The target is a putative periplasmic lipoprotein (DUF1425 domain) from Campylobacter.

Target sequence: MKKLAMFLICAMLFGCAGNSDIVLGDNGYNSNLVSLEAIDRDIVQGINHRFNDLGLLEFQVILKSNSEMDVAYKVIWLDESGFELRNSIDESYKVLRLNANRQISINKLAQDKRAKSFKIYLTTKGL

Starting minibinder sequence: DEEIEELLRKLRPEDRREFYEVVQEYMDEHQQDIEAVQQFSQLYALFLEYIESGRSEKALRKFLRYIRRNRRLFRRFFRRFRRRIRRRQ

Co-folded model of the target and the binder:
Amino acid sequence: MKKLAMFLICAMLFGCAGNSDIVLGDNGYNSNLVSLEAIDRDIVQGINHRFNDLGLLEFQVILKSNSEMDVAYKVIWLDESGFELRNSIDESYKVLRLNANRQISINKLAQDKRAKSFKIYLTTKGL
Amino acid sequence: DEEIEELLRKLRPEDRREFYEVVQEYMDEHQQDIEAVQQFSQLYALFLEYIESGRSEKALRKFLRYIRRNRRLFRRFFRRFRRRIRRRQ
């Protein structure tokens, strides 16, 4: 019983790995959501995003590289009008280590309901 | 837990920001554990519901119930959060 309920909750939050309840973002194709610099497009496997039950924006960027590497990423949250919202933790690049052929995800949660969209910048430059 | 309940009743505005920051830190630390990430996301959602309700008793009890049902997962979280806000008295 509880396993089924937990499974359904997980599916609702992240759309069961990209099901029809969540619009999958472009896989590095749509420059409105993802900006890539000095990174092979194939490293970005997918982008999922949704508003959860309480109206908070969540997104997930799925990454996989065929070689070990570091990736720097920066998240910008946008309000309904497209203006950048200040966020206490998303004002600078953070570094993530990718292991060869292992899938990993960047999971982000909006600080409040003002965030209606996002953009994530990924780069290997200047690490 | 009575200690966590007291903590949540005495929050200051800057403590609310610290709660969010610690939640995101735990999500970053569990990047390959989707279930944990979802549980921390839910924890924050319930926190915001409590704050936006004006700290209503209904929202607080709902929040505390979720914390208690997942006590082992959130034990370290609340230890870190309490440490972060302790100096603000």
């Amino acid at each position: 019983m509880k396993k089924l309920a937990m499974f359904l909750i997980c599916a609702m939050l992240f759309g069961c790995a990209g099901n029809s309840d969540i619009v999958l973002g472009d896989n590095g194709y749509n420059s409105n959501l993802v900006s890539l610099e000095a990174i092979d497009r194939d490293i970005v496997q997918g982008i999922n995003h949704r508003f959860n039950d309480l109206g908070l924006l969540e997104f997930q960027v799925i990454l996989k590289s065929n070689s070990e590497m570091d990736v720097a990423y920066k998240v910008i949250w946008l309000d309904e009008s497209g203006f950048e919202l200040r966020n206490s933790i998303d004002e600078s690049y953070k570094v993530l280590r990718l292991n060869a052929n292992r899938q990993i995800s960047i999971n982000k949660l909006a600080q409040d309901k003002r965030a209606k969209s996002f953009k994530i910048y990924l780069t290997t430059k200047g690490l | 837990d009575e200690e966590i309940e007291e903590l949540l009743r005495k929050l200051r505005p800057e403590d609310r920001r610290e709660f969010y920051e610690v939640v995101q830190e735990y999500m970053d630390e569990h990047q390959q554990d989707i279930e944990a990430v979802q549980q921390f996301s839910q924890l924050y959602a319930l926190f915001l519901e409590y704050i936006e309700s004006g700290r209503s008793e209904k929202a607080l009890r709902k929040f505390l119930r979720y914390i208690r049902r997942n006590r082992r997962l959130f034990r370290r979280f609340f230890r870190r959060f309490r440490r972060r806000i302790r100096r603000r008295q």

Every structure and effect on binding described here comes from computation, not from an experiment.

Does V23F+L48K hurt or help binding? The binder's V23 only grazes target L109, while its L48 rests against target L56.

Result: It hurts predicted binding badly, so the starting binder remains the parent sequence. F23 meets target L109 and K48 hydrogen-bonds to the target's Q111 backbone, but the binder shifts, losing hydrogen bonds to target N87, S88 and N107. A charge may be a poor replacement for leucine beside a hydrophobic patch.

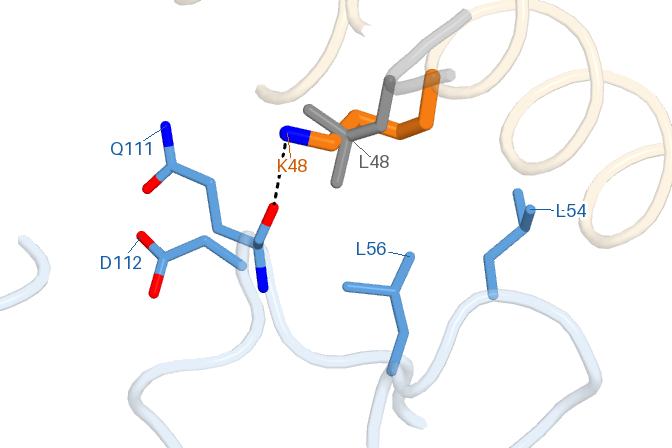
L48K near target L54, L56 and Q111, with the old side chain gray, the new one orange and target residues blue. These views use one predicted model apiece and draw its polar contacts as dashes; the description keeps to bonds found in a majority of the models.

Is Q31P+A45S a gain-of-binding variant? Binder Q31, in a loop, touches target I104 and bonds through its backbone to S105. Binder A45 lies against target L54.

Result: Yes, it gains predicted binding and becomes the parent sequence. Both positions keep their contacts, P31 adds a backbone-to-backbone bond with target S105, and S45 adds a hydrogen bond to target N52. A stiffer loop, the new hydroxyl or both could be responsible.

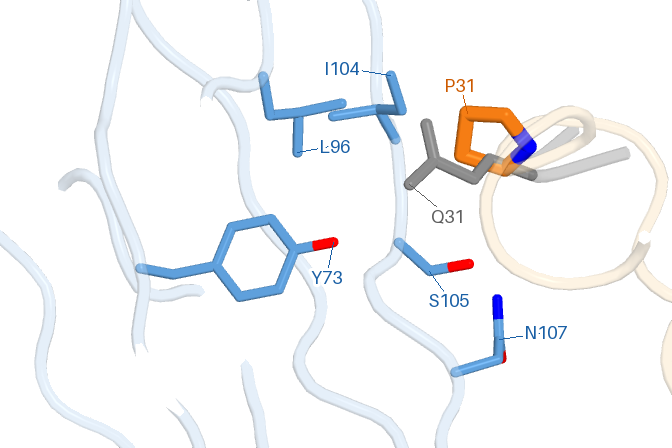
Q31P beside target I104, S105 and N107.

How does Y44K+E52D change affinity? Binder Y44, on helix 3, lies across target L56, L109 and Q111 and hydrogen-bonds to the Q111 backbone. Binder E52 forms a salt bridge with target K113.

Result: Predicted affinity falls sharply. The binder cannot be placed reliably, leaving no new contacts to interpret. Removing an aromatic ring from the target's leucines is a plausible cause.

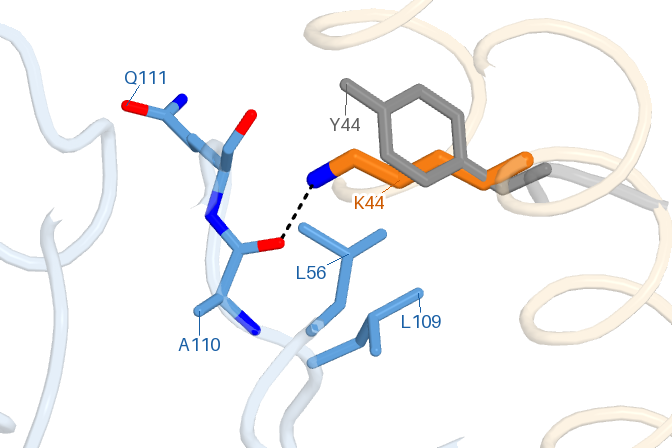
Y44K with target L56, L109 and Q111.

Does D1S+Y20H+P31Q+S41I help or hurt? Binder Y20, on helix 2, touches target I89, A110 and Q111 and hydrogen-bonds to N87 and the L109 backbone. Binder P31 sits on target I104, S41 bonds to target E58, and D1 has no lasting contact.

Result: It hurts modelled binding. The smaller H20 gives up target N87, I89 and A110, and I41 touches target E58 without bonding to it. These losses probably matter more than S1, still free, or Q31, which keeps the loop's contacts.

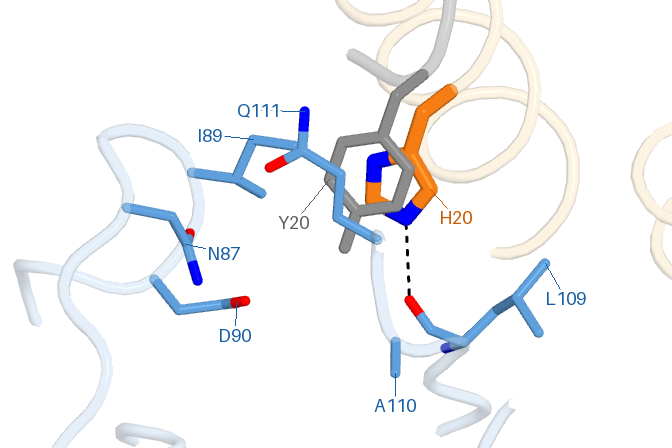
Y20H among target N87, I89, L109 and Q111.

Should Y20F+D28T+S45Q+L48F count as a gain of binding? In the parent sequence, Y20 bonds to target N87 and L109, D28 pairs with target K94, S45 bonds to target N52, and L48 touches target L56.

Result: No, it is predicted to lose binding. Q45 and F48 broaden their contacts, but F20 lacks tyrosine's hydrogen bonds, and the salt bridges to target K94 and K113 disappear. The additions apparently cannot offset these polar losses.

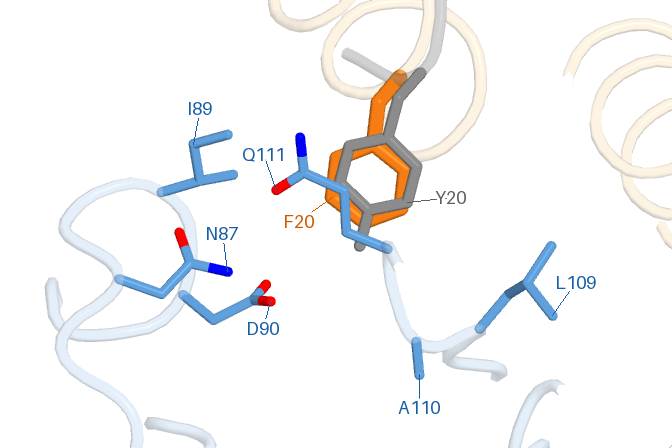
Y20F with target N87, I89 and L109.

What does Y20L+E49R do to affinity? Binder Y20 nestles against target I89, A110 and Q111, whereas binder E49 merely brushes target L54.

Result: Expected affinity drops steeply. No dependable bound arrangement emerges. Leucine has neither tyrosine's ring nor its hydroxyl, making Y20L the likelier cause, though it is not tested alone.

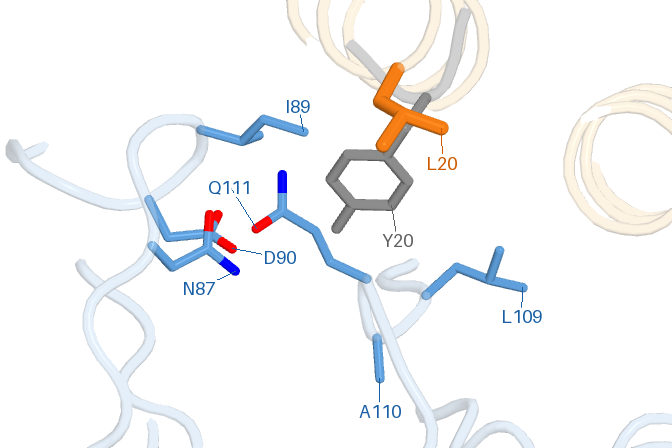
Y20L near target I89, A110 and Q111.

Is binding helped or hurt by D28W+Q32E? Binder D28 makes a salt bridge with target K94, and binder Q32 bonds to target R102 while touching I104.

Result: Predicted binding is badly hurt. W28 trades the salt bridge for contact with target L96, and E32 finds no stable partner, despite a charge that might seem suited to target R102. Losing both polar links may explain the drop.

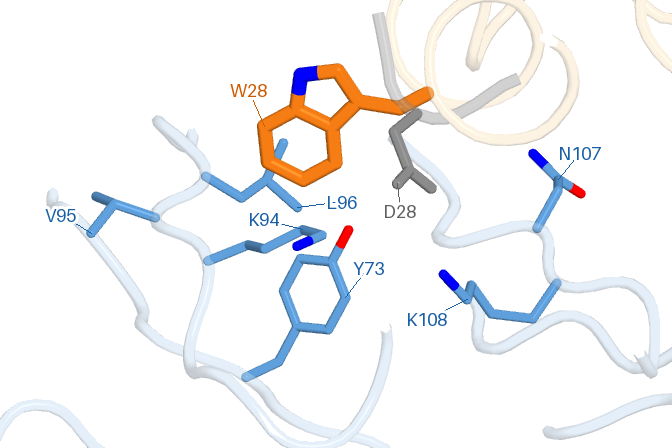
D28W near target Y73, K94 and L96.

Does Q32N+S41K qualify as a gain-of-binding variant? Binder Q32 hydrogen-bonds to target R102, and binder S41 to target E58.

Result: Yes, computed binding improves, and both substitutions join the parent sequence. The shorter N32 bonds to the target backbone at Q103 and S105. K41 forms a salt bridge with target E58 and lies along L109, a site that seems to suit lysine's charged tip and hydrocarbon stem. Either substitution could drive the gain.

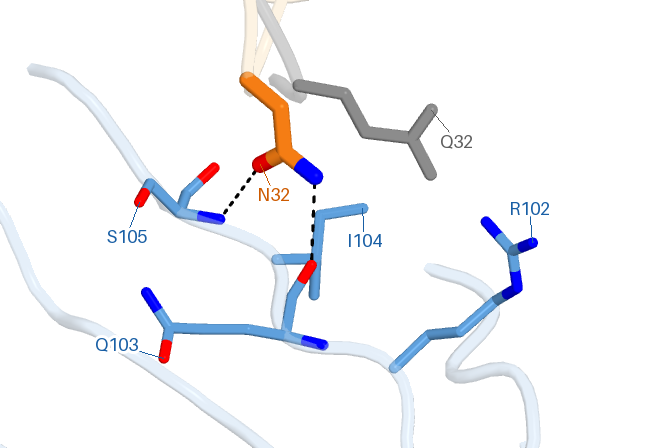
Q32N beside target R102, Q103, I104 and S105.

How does affinity respond to Y20R+Y44F? Both binder tyrosines touch target L109 and Q111, with Y20 bonding to the backbone of the former and Y44 to that of the latter.

Result: It is predicted to be much lower. R20 keeps the backbone bond and pairs with target D90, but loses the ring's packing and approaches the positive target K108. F44 lets go of target Q111. The new salt bridge seems insufficient compensation.

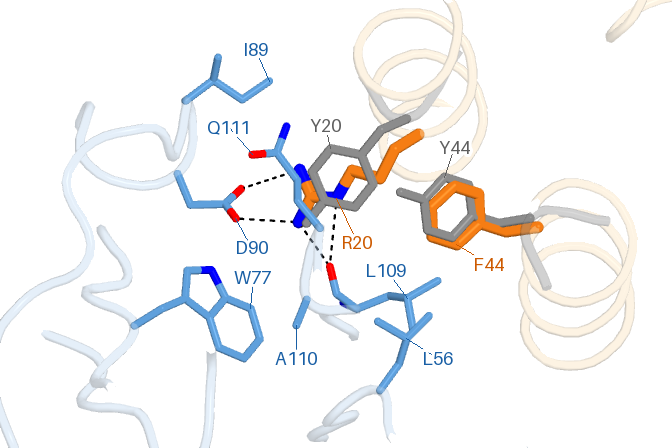
Y20R+Y44F with target L56, D90, L109 and Q111.

Does R17D+I34Q+E49F+N70F hurt or help? Binder R17 just reaches target Q111, and the other three make no consistent contact.

Result: It helps predicted binding, and this design becomes the parent sequence. D17 hydrogen-bonds to target Q111 and Q34 to target Q60 and N107, while binder Y20 gains a bond to target D90. F49 only skims target L54 and F70 stays unengaged, so the polar additions are the likelier contributors.

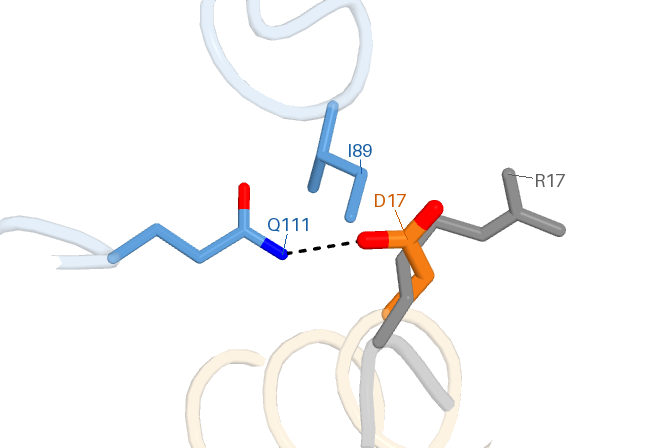
R17D near target I89 and Q111.

Is D17S+N32F a gain for binding? Binder D17 bonds to target Q111, and binder N32 to the target's Q103 and S105 backbone.

Result: No, the predicted loss is large. S17 makes only faint contact, and F32 leans on target R102 and I104 with a ring that cannot replace asparagine's hydrogen bonds. The missing bonds at both sites are probably the cost.

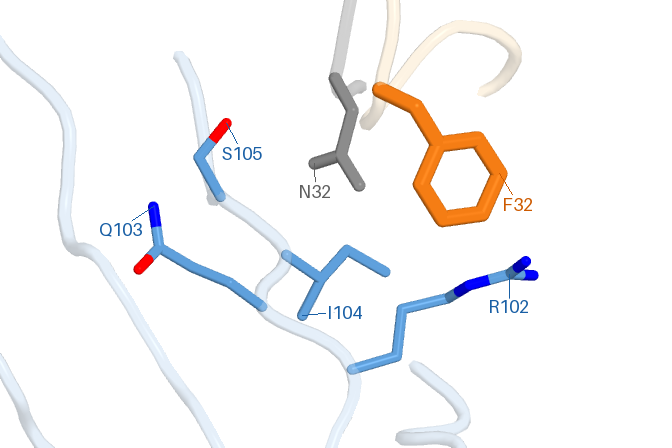
N32F beside target R102, Q103, I104 and S105.

How does Q42R+S45T affect affinity? Binder Q42 lightly contacts target D53 and L54, while binder S45 bonds to target N52 and touches L54.

Result: Predicted affinity is about the same, and the parent sequence stays. R42 gains a salt bridge with target D53, and T45 keeps serine's contacts while adding target L56. Elsewhere, binder Q34 and Q38 lose bonds to target N107 and E58, perhaps cancelling the benefit.

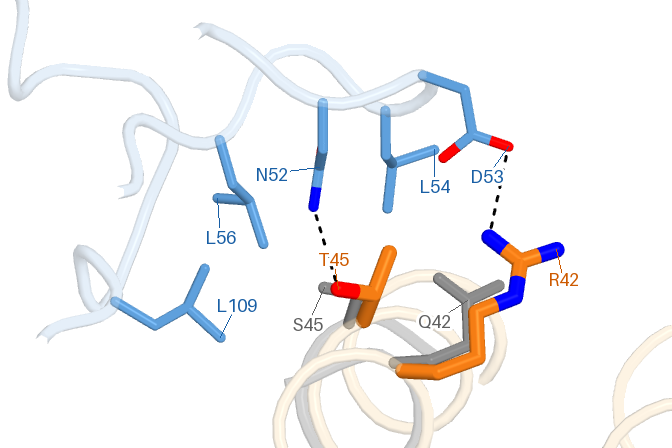
Q42R+S45T with target N52, D53, L54 and L56.

Will Y20W+D28I help or hurt? Binder Y20 sits against target I89, A110 and Q111, hydrogen-bonding to D90 and the L109 backbone. Binder D28 pairs with target K94.

Result: It severely hurts computed binding. The bulkier W20 keeps the backbone bond but loses target D90, and I28 touches target K94 with no charge to offer it. Nonpolar contact appears to be a poor substitute for those polar links.

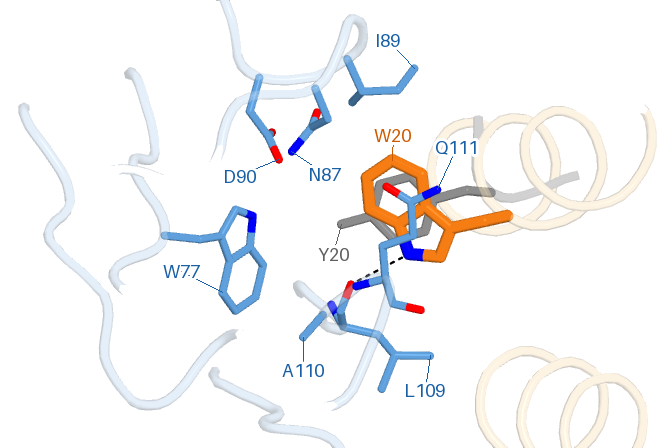
Y20W among target N87, I89, D90, L109 and Q111.

Should R16F+Q38E+K41F+E52R be considered a gain-of-binding variant? Binder R16 and K41 form salt bridges with target D112 and E58, respectively. Binder Q38 bonds to target R50 and E58, and binder E52 grazes target K113.

Result: No, it loses predicted binding. The phenylalanines remove both salt bridges, and R52 hardly engages. E38 pairs with target R50 but also sits near E58, so that target acid loses a positive partner and acquires a negative neighbor, probably an unfavorable exchange.

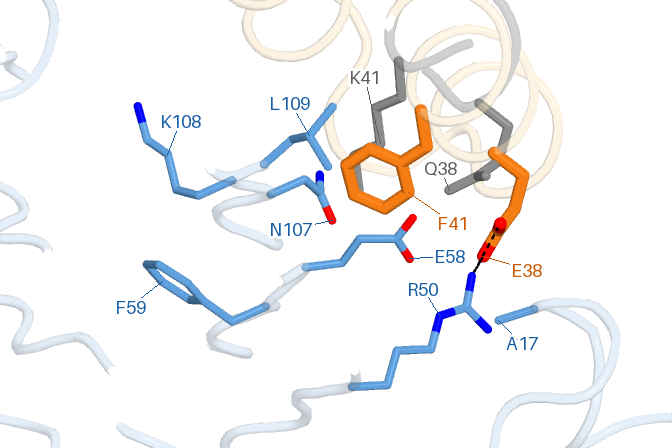
Q38E+K41F near target R50, E58 and L109.

How does D28Y+S45N change affinity? Binder D28 offsets the charge of target K94, and binder S45 bonds to target N52 while resting on L54.

Result: It lowers modelled affinity. Y28 lies against target Y73 and K94 and bonds to the V95 backbone, but the salt bridge is gone, as are two bonds to target N107 from elsewhere on the binder. N45 keeps serine's contacts, so D28Y is the likelier cause.

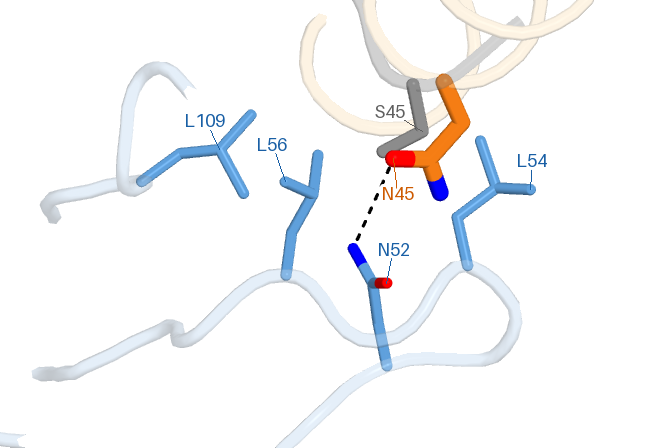
S45N beside target N52, L54 and L56.

Does Y20I+M27L hurt or help binding? Binder Y20 spans target I89, D90 and L109 through Q111, while binder M27 makes only glancing contact with target N107.

Result: It hurts predicted binding greatly. L27 settles against target N107 and L109, but I20 holds only target Q111. The binder shifts, and its D17, Q24 and P31 lose hydrogen bonds that new ones apparently cannot make up for. This suggests that Y20 helps position the whole interface.

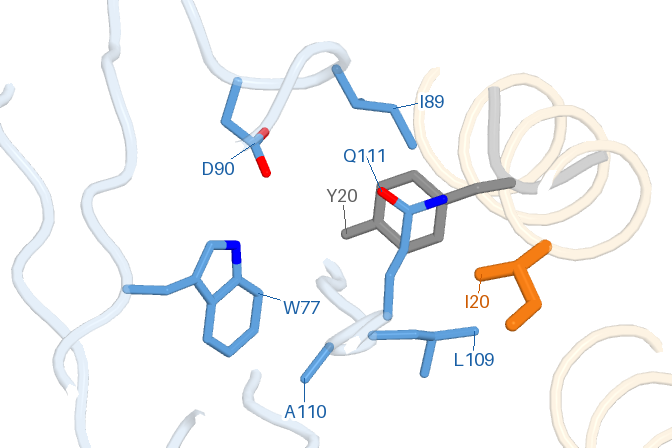
Y20I near target I89, D90, L109 and Q111.

The best design overall carries R17D+Q31P+Q32N+I34Q+S41K+A45S+E49F+N70F. It is predicted to bind far better than the starting binder, with a confidently modelled interface.

Final sequence: DEEIEELLRKLRPEDRDEFYEVVQEYMDEHPNDQEAVQQFKQLYSLFLFYIESGRSEKALRKFLRYIRRFRRLFRRFFRRFRRRIRRRQ

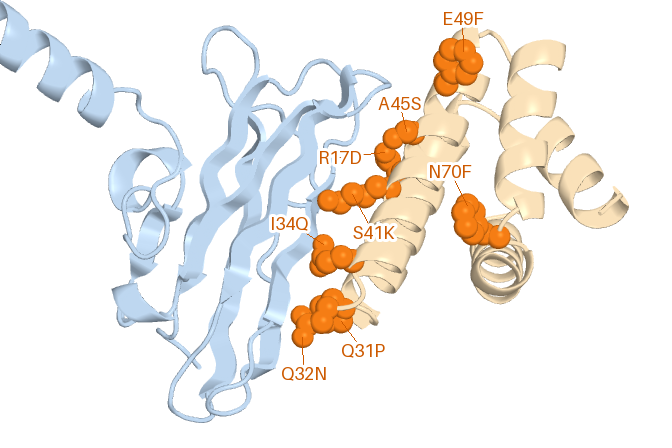
The final complex, with the target pale blue, the binder pale orange and side chains that differ from the start as orange spheres.

The predictions favor a binder anchored by two tyrosines, each supplying both a ring and a hydroxyl. Y20 fits against target I89 and A110 while bonding to D90 and the L109 backbone, and Y44 covers target L56 and L109 while bonding to the Q111 backbone. Every design replacing either fares worse, though no substitution is tested alone.

Around these anchors, the favored binder matches charges, with R16 at target D112, D28 at target K94 and K41 at target E58. It offers hydrogen-bonding side chains at D17, N32, Q34, Q38 and S45, and nonpolar ones at P31 and L48, against target I104 and L56. The predictions argue against burying charges on the target's leucines, placing like charges near target E58 or K108, and trading established polar links for hydrophobic bulk.